Interviewer: The target is a bacterial protein containing a chemoreceptor zinc-binding domain: MDFDEAIKAHSAWKMKLSKYLKKPDGSLKASEIQVDNKCALGQWIYGEGAKHSSHAEFTTLKAEHARFHKAAAQVVQKADSGQDTSEETSLGAKSEFASASSSVVSAIMAIRRKAQ

The starting binder is an antibody Fv: VH: EVQLVESGGGLVQPGGSLRLSCAASGFTFSSSWMNWVRQAPGKGLEWVGEINTKPNGGTTHYAESVKGRFTISRDDSKNSLYLQMNSLKTEDTAVYYCARLLFFFFDDSYGGLDSAPWGQGTTVTVSS VL: DIVMTQTPLSLSVTPGQPASISCKSSQSLHYSGLGDLLNWVLQKPGQSPQRLIYEGSYRYSGVPDRFSGSGSGTDFTLKISRVEAEDVGVYYCMQILKLPTFGQGTKLEIK

Here is the predicted structure of the unmutated complex.
């Protein structure tokens, strides 16, 4: 799986998460989400992407993607307990989830800048 | 409230140098990808350059019109962005803005965009 | 560099009437998974630029719904359904797919 396809899958997964948080139905498991090497972007990071391991942008992507998965798992746990998650995911949120999500996209764009 | 305040502009002769500063507040500067944008009198906006975060290598990129003459740096402990301008030309006469141009992770699923404004700008005049 | 071309460069509109601004890029701005990396910016007279639209069609917080963005790939349009006096200024498109570049700007005036 190449980098662009991994990014597309990551964005699609974020949309699936958004729908889940609005109406949790048990289809997502926090323990599975916490693992950062099973999603398409994670498989690229630990697979073909690892050839970029000497680059700061790749190191940042790997770390922030792991942080995103941990934060996403915590938000899913909160939603599964019936709690409102809008503070973590709303416009201008300063949560770990919002910060990590933004950092992943920033690192993706930084890698693209270098490849150009 | 998010603020970006530029300073250090002034009148300088061709071939001279100036250093611009941008003071940031109200957001996490150290995790922000920062830019300089300029506007010549009566003209449109022109991107000057960018500096990434230190975790992303602190990498800089420049417009061809300024490459080799301008240097962007940052001091995260002071929440400050800098533009060192050397070998100035009359074509460099402009209002210079610091800005956050790359907005990521804003869709219906995860909240909205950071509303960080552009700064007010600082004027550089290069004239003999 | 990606060249951004705006038309028209100047627009004079009667209050309450629609306005339309075209932006064309020399390369597709579509990036799989991130959409069309095209922003619209407004600079009102005597002010710093302010954000209007991101990813070709999404409004920033606080932007009135009379502003809409459309298009994809290389062809983008900003529409104002009913122009108001506060809409006066210069509109720029900007791409962030590569090193950022701006269109020439479109000056909107009330006649």
């Amino acid at each position: 799986m190449d980098f662009d396809e991994a990014i597309k899958a990551h964005s699609a997964w974020k949309m699936k998460l958004s729908k889940y948080l609005k109406k949790p139905d048990g289809s997502l498991k926090a323990s599975e989400i916490q693992v950062d090497n099973k999603c398409a972007l994670g498989q690229w990071i630990y697979g073909e992407g690892a050839k970029h391991s000497s680059h700061a942008e790749f190191t940042t992507l790997k770390a922030e993607h792991a942080r995103f998965h941990k934060a996403a798992a915590q938000v899913v746990q909160k939603a599964d307990s019936g709690q409102d998650t809008s503070e973590e995911t709303s416009l201008g949120a300063k949560s770990e989830f919002a910060s990590a999500s933004s950092s992943v996209v920033s690192a993706i764009m930084a890698i693209r800048r270098k490849a150009q | 409230e998010v603020q970006l305040v530029e300073s250090g502009g002034g009148l300088v002769q061709p071939g001279g140098s100036l250093r611009l500063s941008c003071a940031a507040s109200g957001f996490t500067f150290s995790s922000s990808w920062m830019n300089w944008v300029r506007q010549a009198p009566g003209k449109g906006l022109e991107w000057v350059g960018e500096i990434n975060t230190k975790p992303n290598g602190g990498t800089t990129h420049y417009a061809e019109s300024v490459k080799g003459r301008f240097t962007i740096s940052r001091d995260d402990s002071k929440n400050s962005l800098y533009l060192q301008m050397n070998s100035l030309k009359t074509e460099d006469t402009a209002v210079y803005y610091c800005a956050r141009l790359l907005f990521f992770f804003f869709d219906d699923s995860y909240g909205g965009l950071d509303s960080a404004p552009w700064g007010q700008g600082t004027t550089v005049t290069v004239s003999s | 560099d990606i060249v951004m071309t705006q038309t028209p460069l100047s627009l004079s509109v009667t209050p309450g009437q629609p306005a339309s601004i075209s932006c064309k890029s020399s390369q597709s701005l579509h990036y799989s998974g991130l959409g069309d990396l095209l922003n619209w910016v407004l600079q009102k007279p005597g002010q710093s630029p302010q954000r209007l639209i991101y990813e070709g069609s999404y409004r920033y917080s606080g932007v009135p719904d009379r502003f809409s963005g459309s298009g994809s790939g290389t062809d983008f349009t900003l529409k104002i359904s009913r122009v108001e006096a506060e809409d006066v200024g210069v509109y720029y498109c900007m791409q962030i797919l590569k090193l950022p570049t701006f269109g020439q700007g479109t000056k909107l005036e009330i006649k």

How does it sit on the target?

Designer: It has no reliable placement, so its contacts are unknown. Every structure and binding effect we discuss is computed rather than measured. Numbering runs sequentially along each chain, and binder residues are marked VH or VL.

Interviewer: VL Y31F removes a hydroxyl from CDR-L1. Does this variant show enhanced affinity over the starting design?

Designer: No, predicted affinity is diminished. The hydroxyl may make a useful polar contact, but the pose is too uncertain to name a partner.

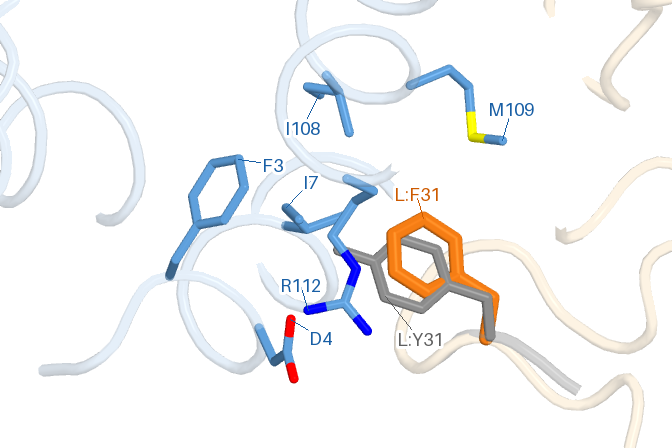
VL Y31F with the old side chain gray, the new one orange and target residues, including D4, M109 and R112, blue. Throughout, dashed lines are the polar contacts of just the one model drawn; the text counts only contacts that most of the models share.

Interviewer: Were the binder to carry VH E50R, reversing a charge in CDR-H2, how would it fare?

Designer: Likely worse than the parent sequence. The acid may be useful here, though the placement remains unresolved.

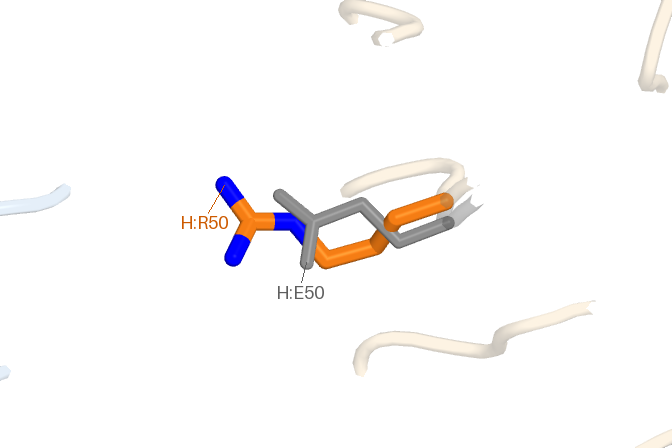
VH E50R, with the old binder laid onto the new pose and no target residue close enough to draw.

Interviewer: Would VH E50W, putting a large aromatic there, compromise the hold on the target?

Designer: Yes, the hold is predicted to weaken. There is still no dependable pose, but arginine and tryptophan both remove the negative charge and add bulk, and either change could matter.

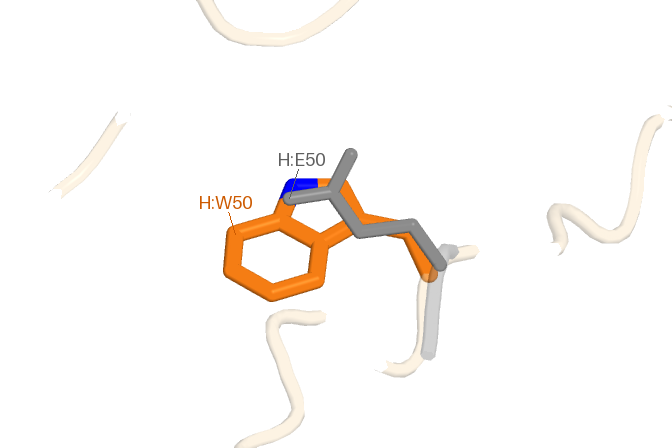
VH E50W, with the old binder overlaid on the new pose and no target residue in range.

Interviewer: What's the binding outcome of VL L99V, a shorter hydrophobic side chain in CDR-L3?

Designer: A predicted reduction. Without trustworthy contacts, the cause is unclear.

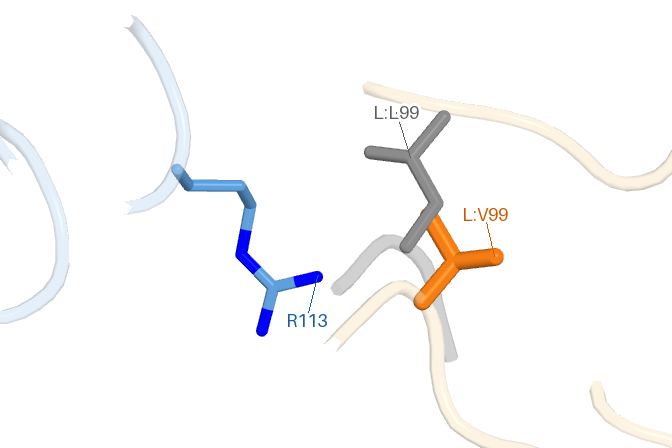
VL L99V beside target R113.

Interviewer: Tell me what VH E50A does to affinity together with VL S61G in CDR-L2 and VL P100T in CDR-L3.

Designer: The combination lowers computed affinity and leaves the pose unsettled. Losing the acid or loosening the VL loops could be responsible. The starting design remains the parent sequence.

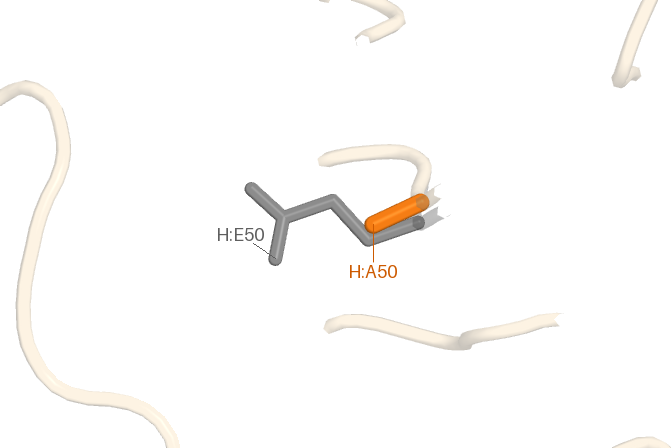
VH E50A, with the old binder laid onto the new pose and no target residue near enough to show.

Interviewer: VH N56L replaces a polar amide in CDR-H2 with a hydrophobic side chain. Is affinity enhanced?

Designer: Yes, predicted affinity is enhanced, and a credible pose emerges. VH L56 rests against target T60, S106, A107 and A110. These small helical residues plausibly offer a shallow patch that leucine covers better than asparagine. This variant becomes the parent sequence.

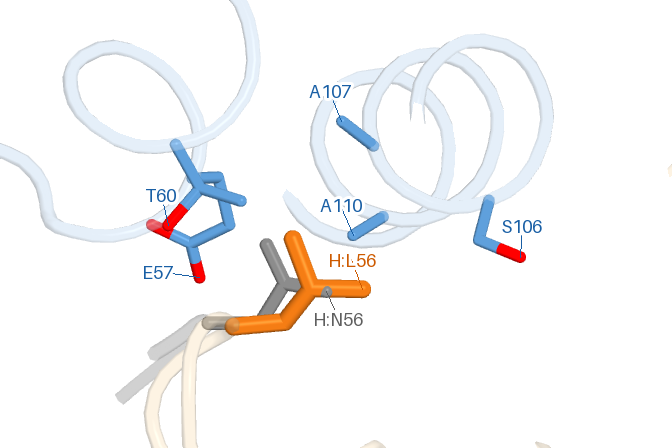
VH N56L among target E57, T60, S106, A107 and A110.

Interviewer: Take VH G58Y, VL L37F and VL K98S together. VH G58 in CDR-H2 has no lasting contact, and VL L37 in CDR-L1 touches target M109. VL K98 in CDR-L3 lies against target Q116 and hydrogen-bonds through its backbone to target R113. How would this variant fare?

Designer: Likely far better than the parent sequence, so all three swaps carry forward. VL F37 still meets target M109, VL S98 keeps the backbone bond but leaves target Q116, and VH Y58 finds no regular partner.

Elsewhere, VH W33 trades packing against target M109 for a hydrogen bond to target S106, which VH F104 now touches too, and VL S32 reaches target I7. VH F106 leaves target M15, and VH D107 loses its salt bridge to target K14. Aromatic rings often pair well with methionine, but no single swap can take the credit.

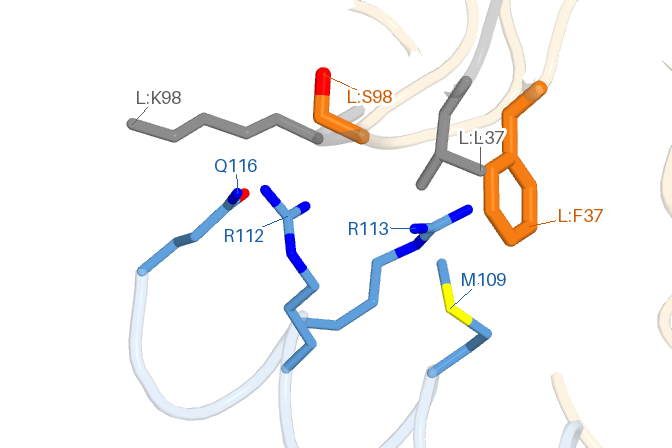
VL K98S and L37F with target M109, R112, R113 and Q116.

Interviewer: VL G33 in CDR-L1 only grazes target S11. Would VL G33L compromise the hold?

Designer: Yes, the modelled hold weakens. Leucine contacts target S11, A12 and M15, and VL Y31 gains target I7, but VL S32 loses its hydrogen bonds to target D4 and S11. Glycine may permit a loop shape worth more than the added packing.

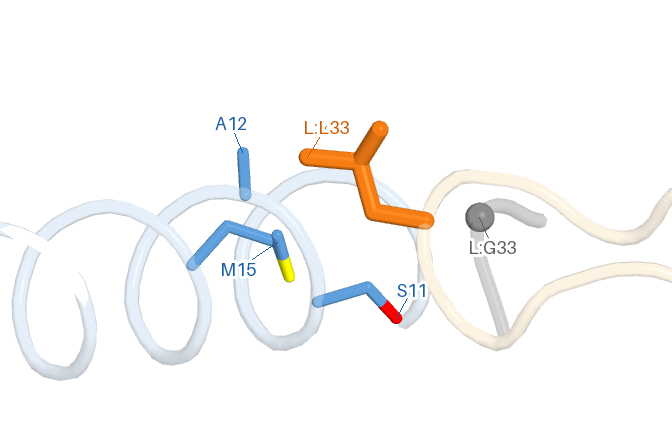
VL G33L with target S11, A12 and M15.

Interviewer: In that loop, VL S32 makes those bonds and touches target I7 and K8, VL G33 skims target S11, and VL L34 lies against target I7 and V105. What's the outcome of VL S32I, G33W and L34I?

Designer: A reduction in predicted binding. VL I32 touches target M15 instead, VL W33 reaches target K14, S18 and F97, and VL I34 keeps only target V105. VL Y31 shifts its packing from target D4 to I7. The bulkier loop seems to rearrange at the expense of its polar anchors.

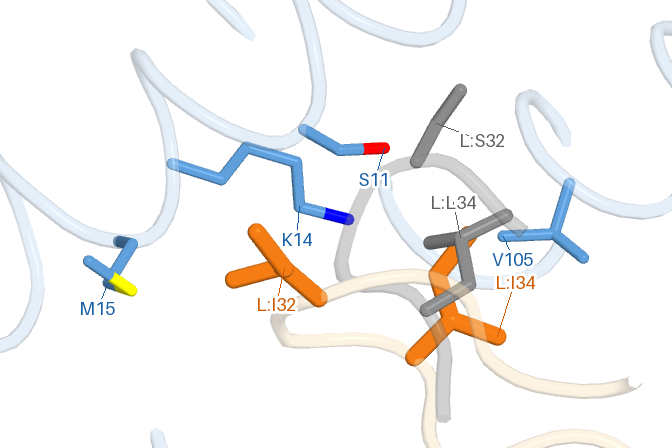
VL S32I and L34I near target S11, K14, M15 and V105, with the old binder laid onto the new pose.

Interviewer: VH D108 in CDR-H3 just brushes target G92. Tell me what VH D108H does to affinity.

Designer: It raises predicted affinity and joins the parent sequence. The histidine has no consistent target contact, but VH F104 gains target S102, and VH F106 gains target L17 and S18. The benefit looks indirect: replacing the acid may let the neighbouring aromatics settle better.

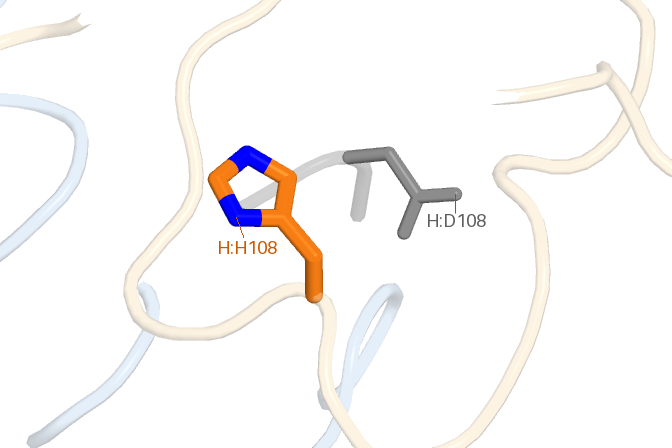
VH D108H, with the old binder overlaid on the new pose and no target residue within drawing distance.

Interviewer: VL F37 leans on target M109. Does the VL F37R variant show enhanced affinity?

Designer: No, computed affinity is diminished. Arginine makes no stable contact. Despite some gains nearby, VL S32 lets go of target D4 and I7, and VL L97 loses its backbone bond to target R113. Leucine and phenylalanine both reach the methionine, suggesting this position needs a nonpolar side chain.

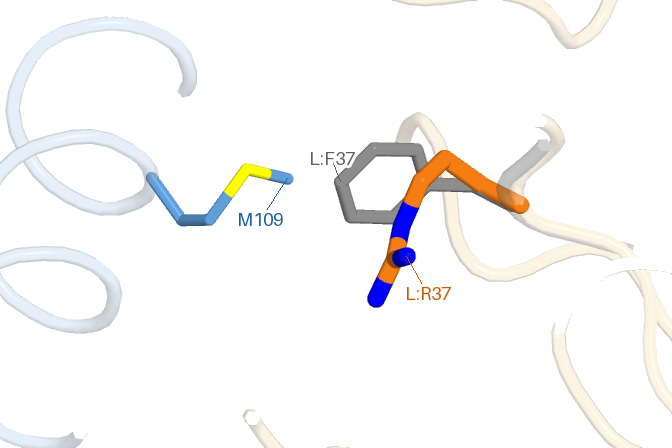
VL F37R with target M109.

Interviewer: VL Y31 hydrogen-bonds to target D4 and nestles against target D4, M109 and R112. How would a binder carrying VL Y31V fare?

Designer: Likely far worse than the parent sequence. Valine keeps only target R112. Farther off, VH H61, F104 and D107 lose interactions with target R113, S102 and S18, respectively. Since phenylalanine also does worse in the starting design, both the ring and its hydroxyl probably matter.

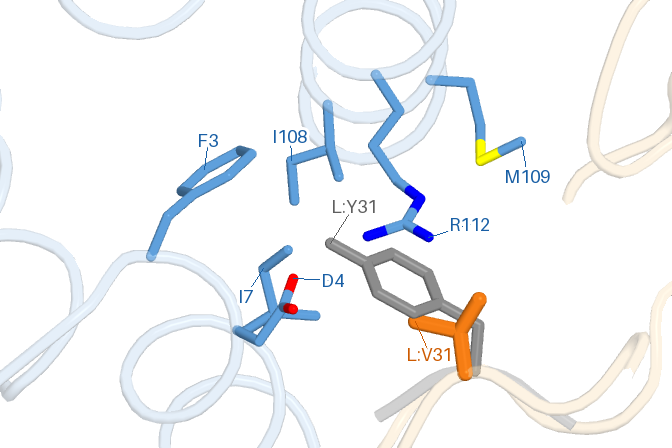
VL Y31V with target F3, D4, I7, I108, M109 and R112.

Interviewer: In CDR-H3, VH L102 scarcely meets target R113, while VH F104 covers target S102, V105, S106 and M109, with a backbone bond to that S102. VL L34 contacts target I7 and V105. Would VH L102I, VH F104R and VL L34G together compromise the hold?

Designer: Yes, severely, by the prediction, and the pose shifts. VH I102 reaches target M109, but VH R104 touches only target L91, and VL G34 hardly reaches target K8. VH F105 loses target L91, and VH F106 exchanges target L17 and S18 for V105. Stripping hydrophobic cover from the helices is a likely cause, though the swaps' effects can't be separated.

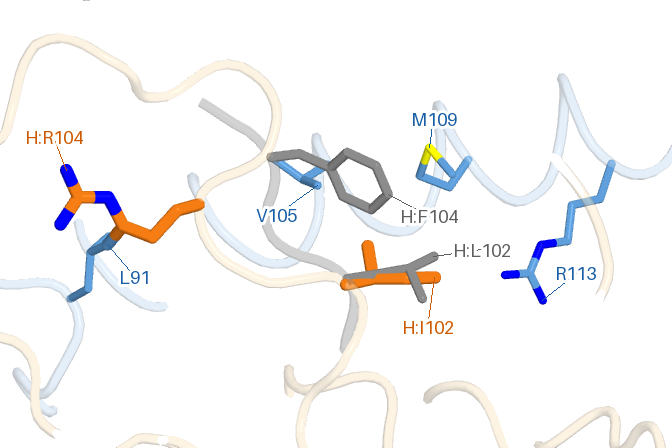
VH F104R and L102I near target L91, V105, M109 and R113, with the old binder laid onto the new pose.

Interviewer: VH G111 in CDR-H3 makes glancing contact with target L91. What's the outcome of VH G111E?

Designer: No meaningful shift in predicted binding, so the parent sequence stays. Glutamate's contact is equally faint, although VL Y31 stops packing against target M109. This position probably has room to spare at the interface's edge.

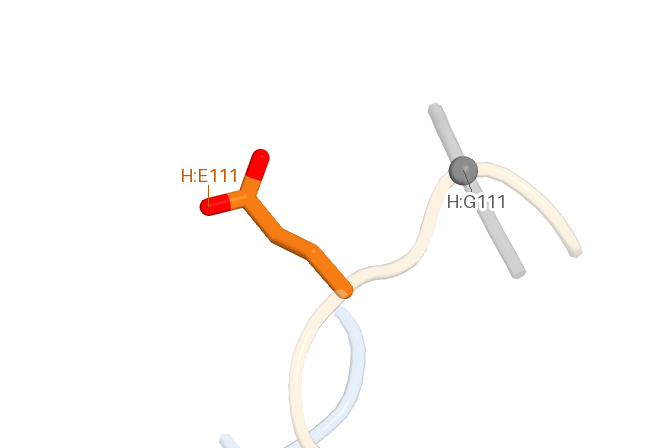
VH G111E, with the old binder overlaid on the new pose and no target residue close enough to show.

Interviewer: VH F104 spans target S102, V105, S106 and M109. VL S32 bonds to target D4 and S11, and VL G33 grazes that S11. Tell me what VH F104W, VL S32L and VL G33Y do to affinity.

Designer: They are predicted to lower it. VH W104 loses target S102, backbone bond included. VL L32 keeps the backbone bond to target S11 but only presses against target D4, I7 and K8. VL Y33 spreads over target K8, S11, A12 and M15. Meanwhile VH F106 leaves target L17, and VH D107 and S109 lose hydrogen bonds to target S18 and K22. The extra bulk apparently doesn't repay those losses.

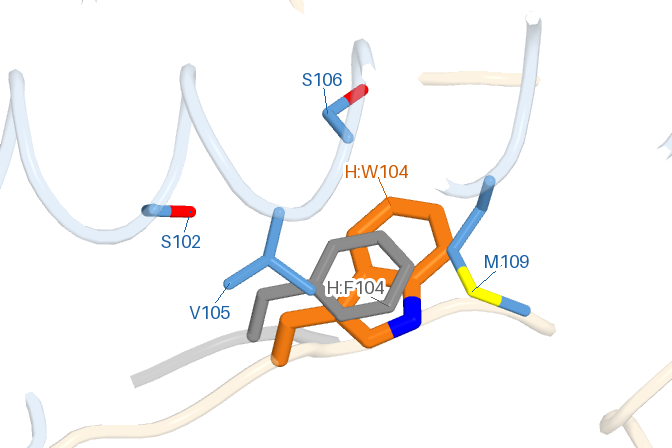
VH F104W with target S102, V105, S106 and M109.

Interviewer: Which design comes out best overall?

Designer: The one carrying VH N56L, G58Y and D108H with VL L37F and K98S. It has a confidently modelled interface and is predicted to bind far better than the start: VH: EVQLVESGGGLVQPGGSLRLSCAASGFTFSSSWMNWVRQAPGKGLEWVGEINTKPLGYTTHYAESVKGRFTISRDDSKNSLYLQMNSLKTEDTAVYYCARLLFFFFDHSYGGLDSAPWGQGTTVTVSS VL: DIVMTQTPLSLSVTPGQPASISCKSSQSLHYSGLGDFLNWVLQKPGQSPQRLIYEGSYRYSGVPDRFSGSGSGTDFTLKISRVEAEDVGVYYCMQILSLPTFGQGTKLEIK

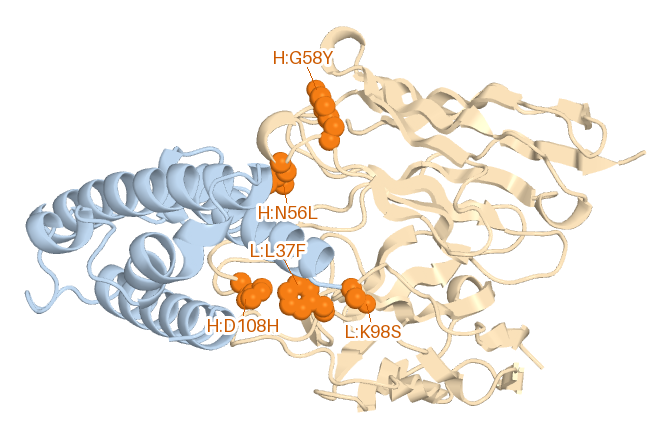
The whole final complex, with the target pale blue, the binder pale orange and side chains that differ from the start as orange spheres.

Interviewer: What does this target want from a binder?

Designer: The predictions favor hydrophobic cover on its helices. That means leucine at VH 56 over target T60, A107 and A110, phenylalanine at VH 104 and VL 37 around target M109, and leucine at VL 34 against target I7 and V105. VH F105 and F106 extend that cover to target L91, L17 and F97, though no variant tests them.

They also favor polar anchors: tyrosine at VL 31 and serine at VL 32 for target D4 and S11, with glycine at VL 33. Target R113 takes backbone bonds from VL L97 and S98 and a salt bridge from VH E50, which may explain why every variant lacking that glutamate does worse.

They disfavor shrinking VL Y31, crowding VL 32 and 33, and putting arginine against the target M109 patch. Added packing tends not to pay when it displaces the hydrogen bonds around that hydrophobic centre.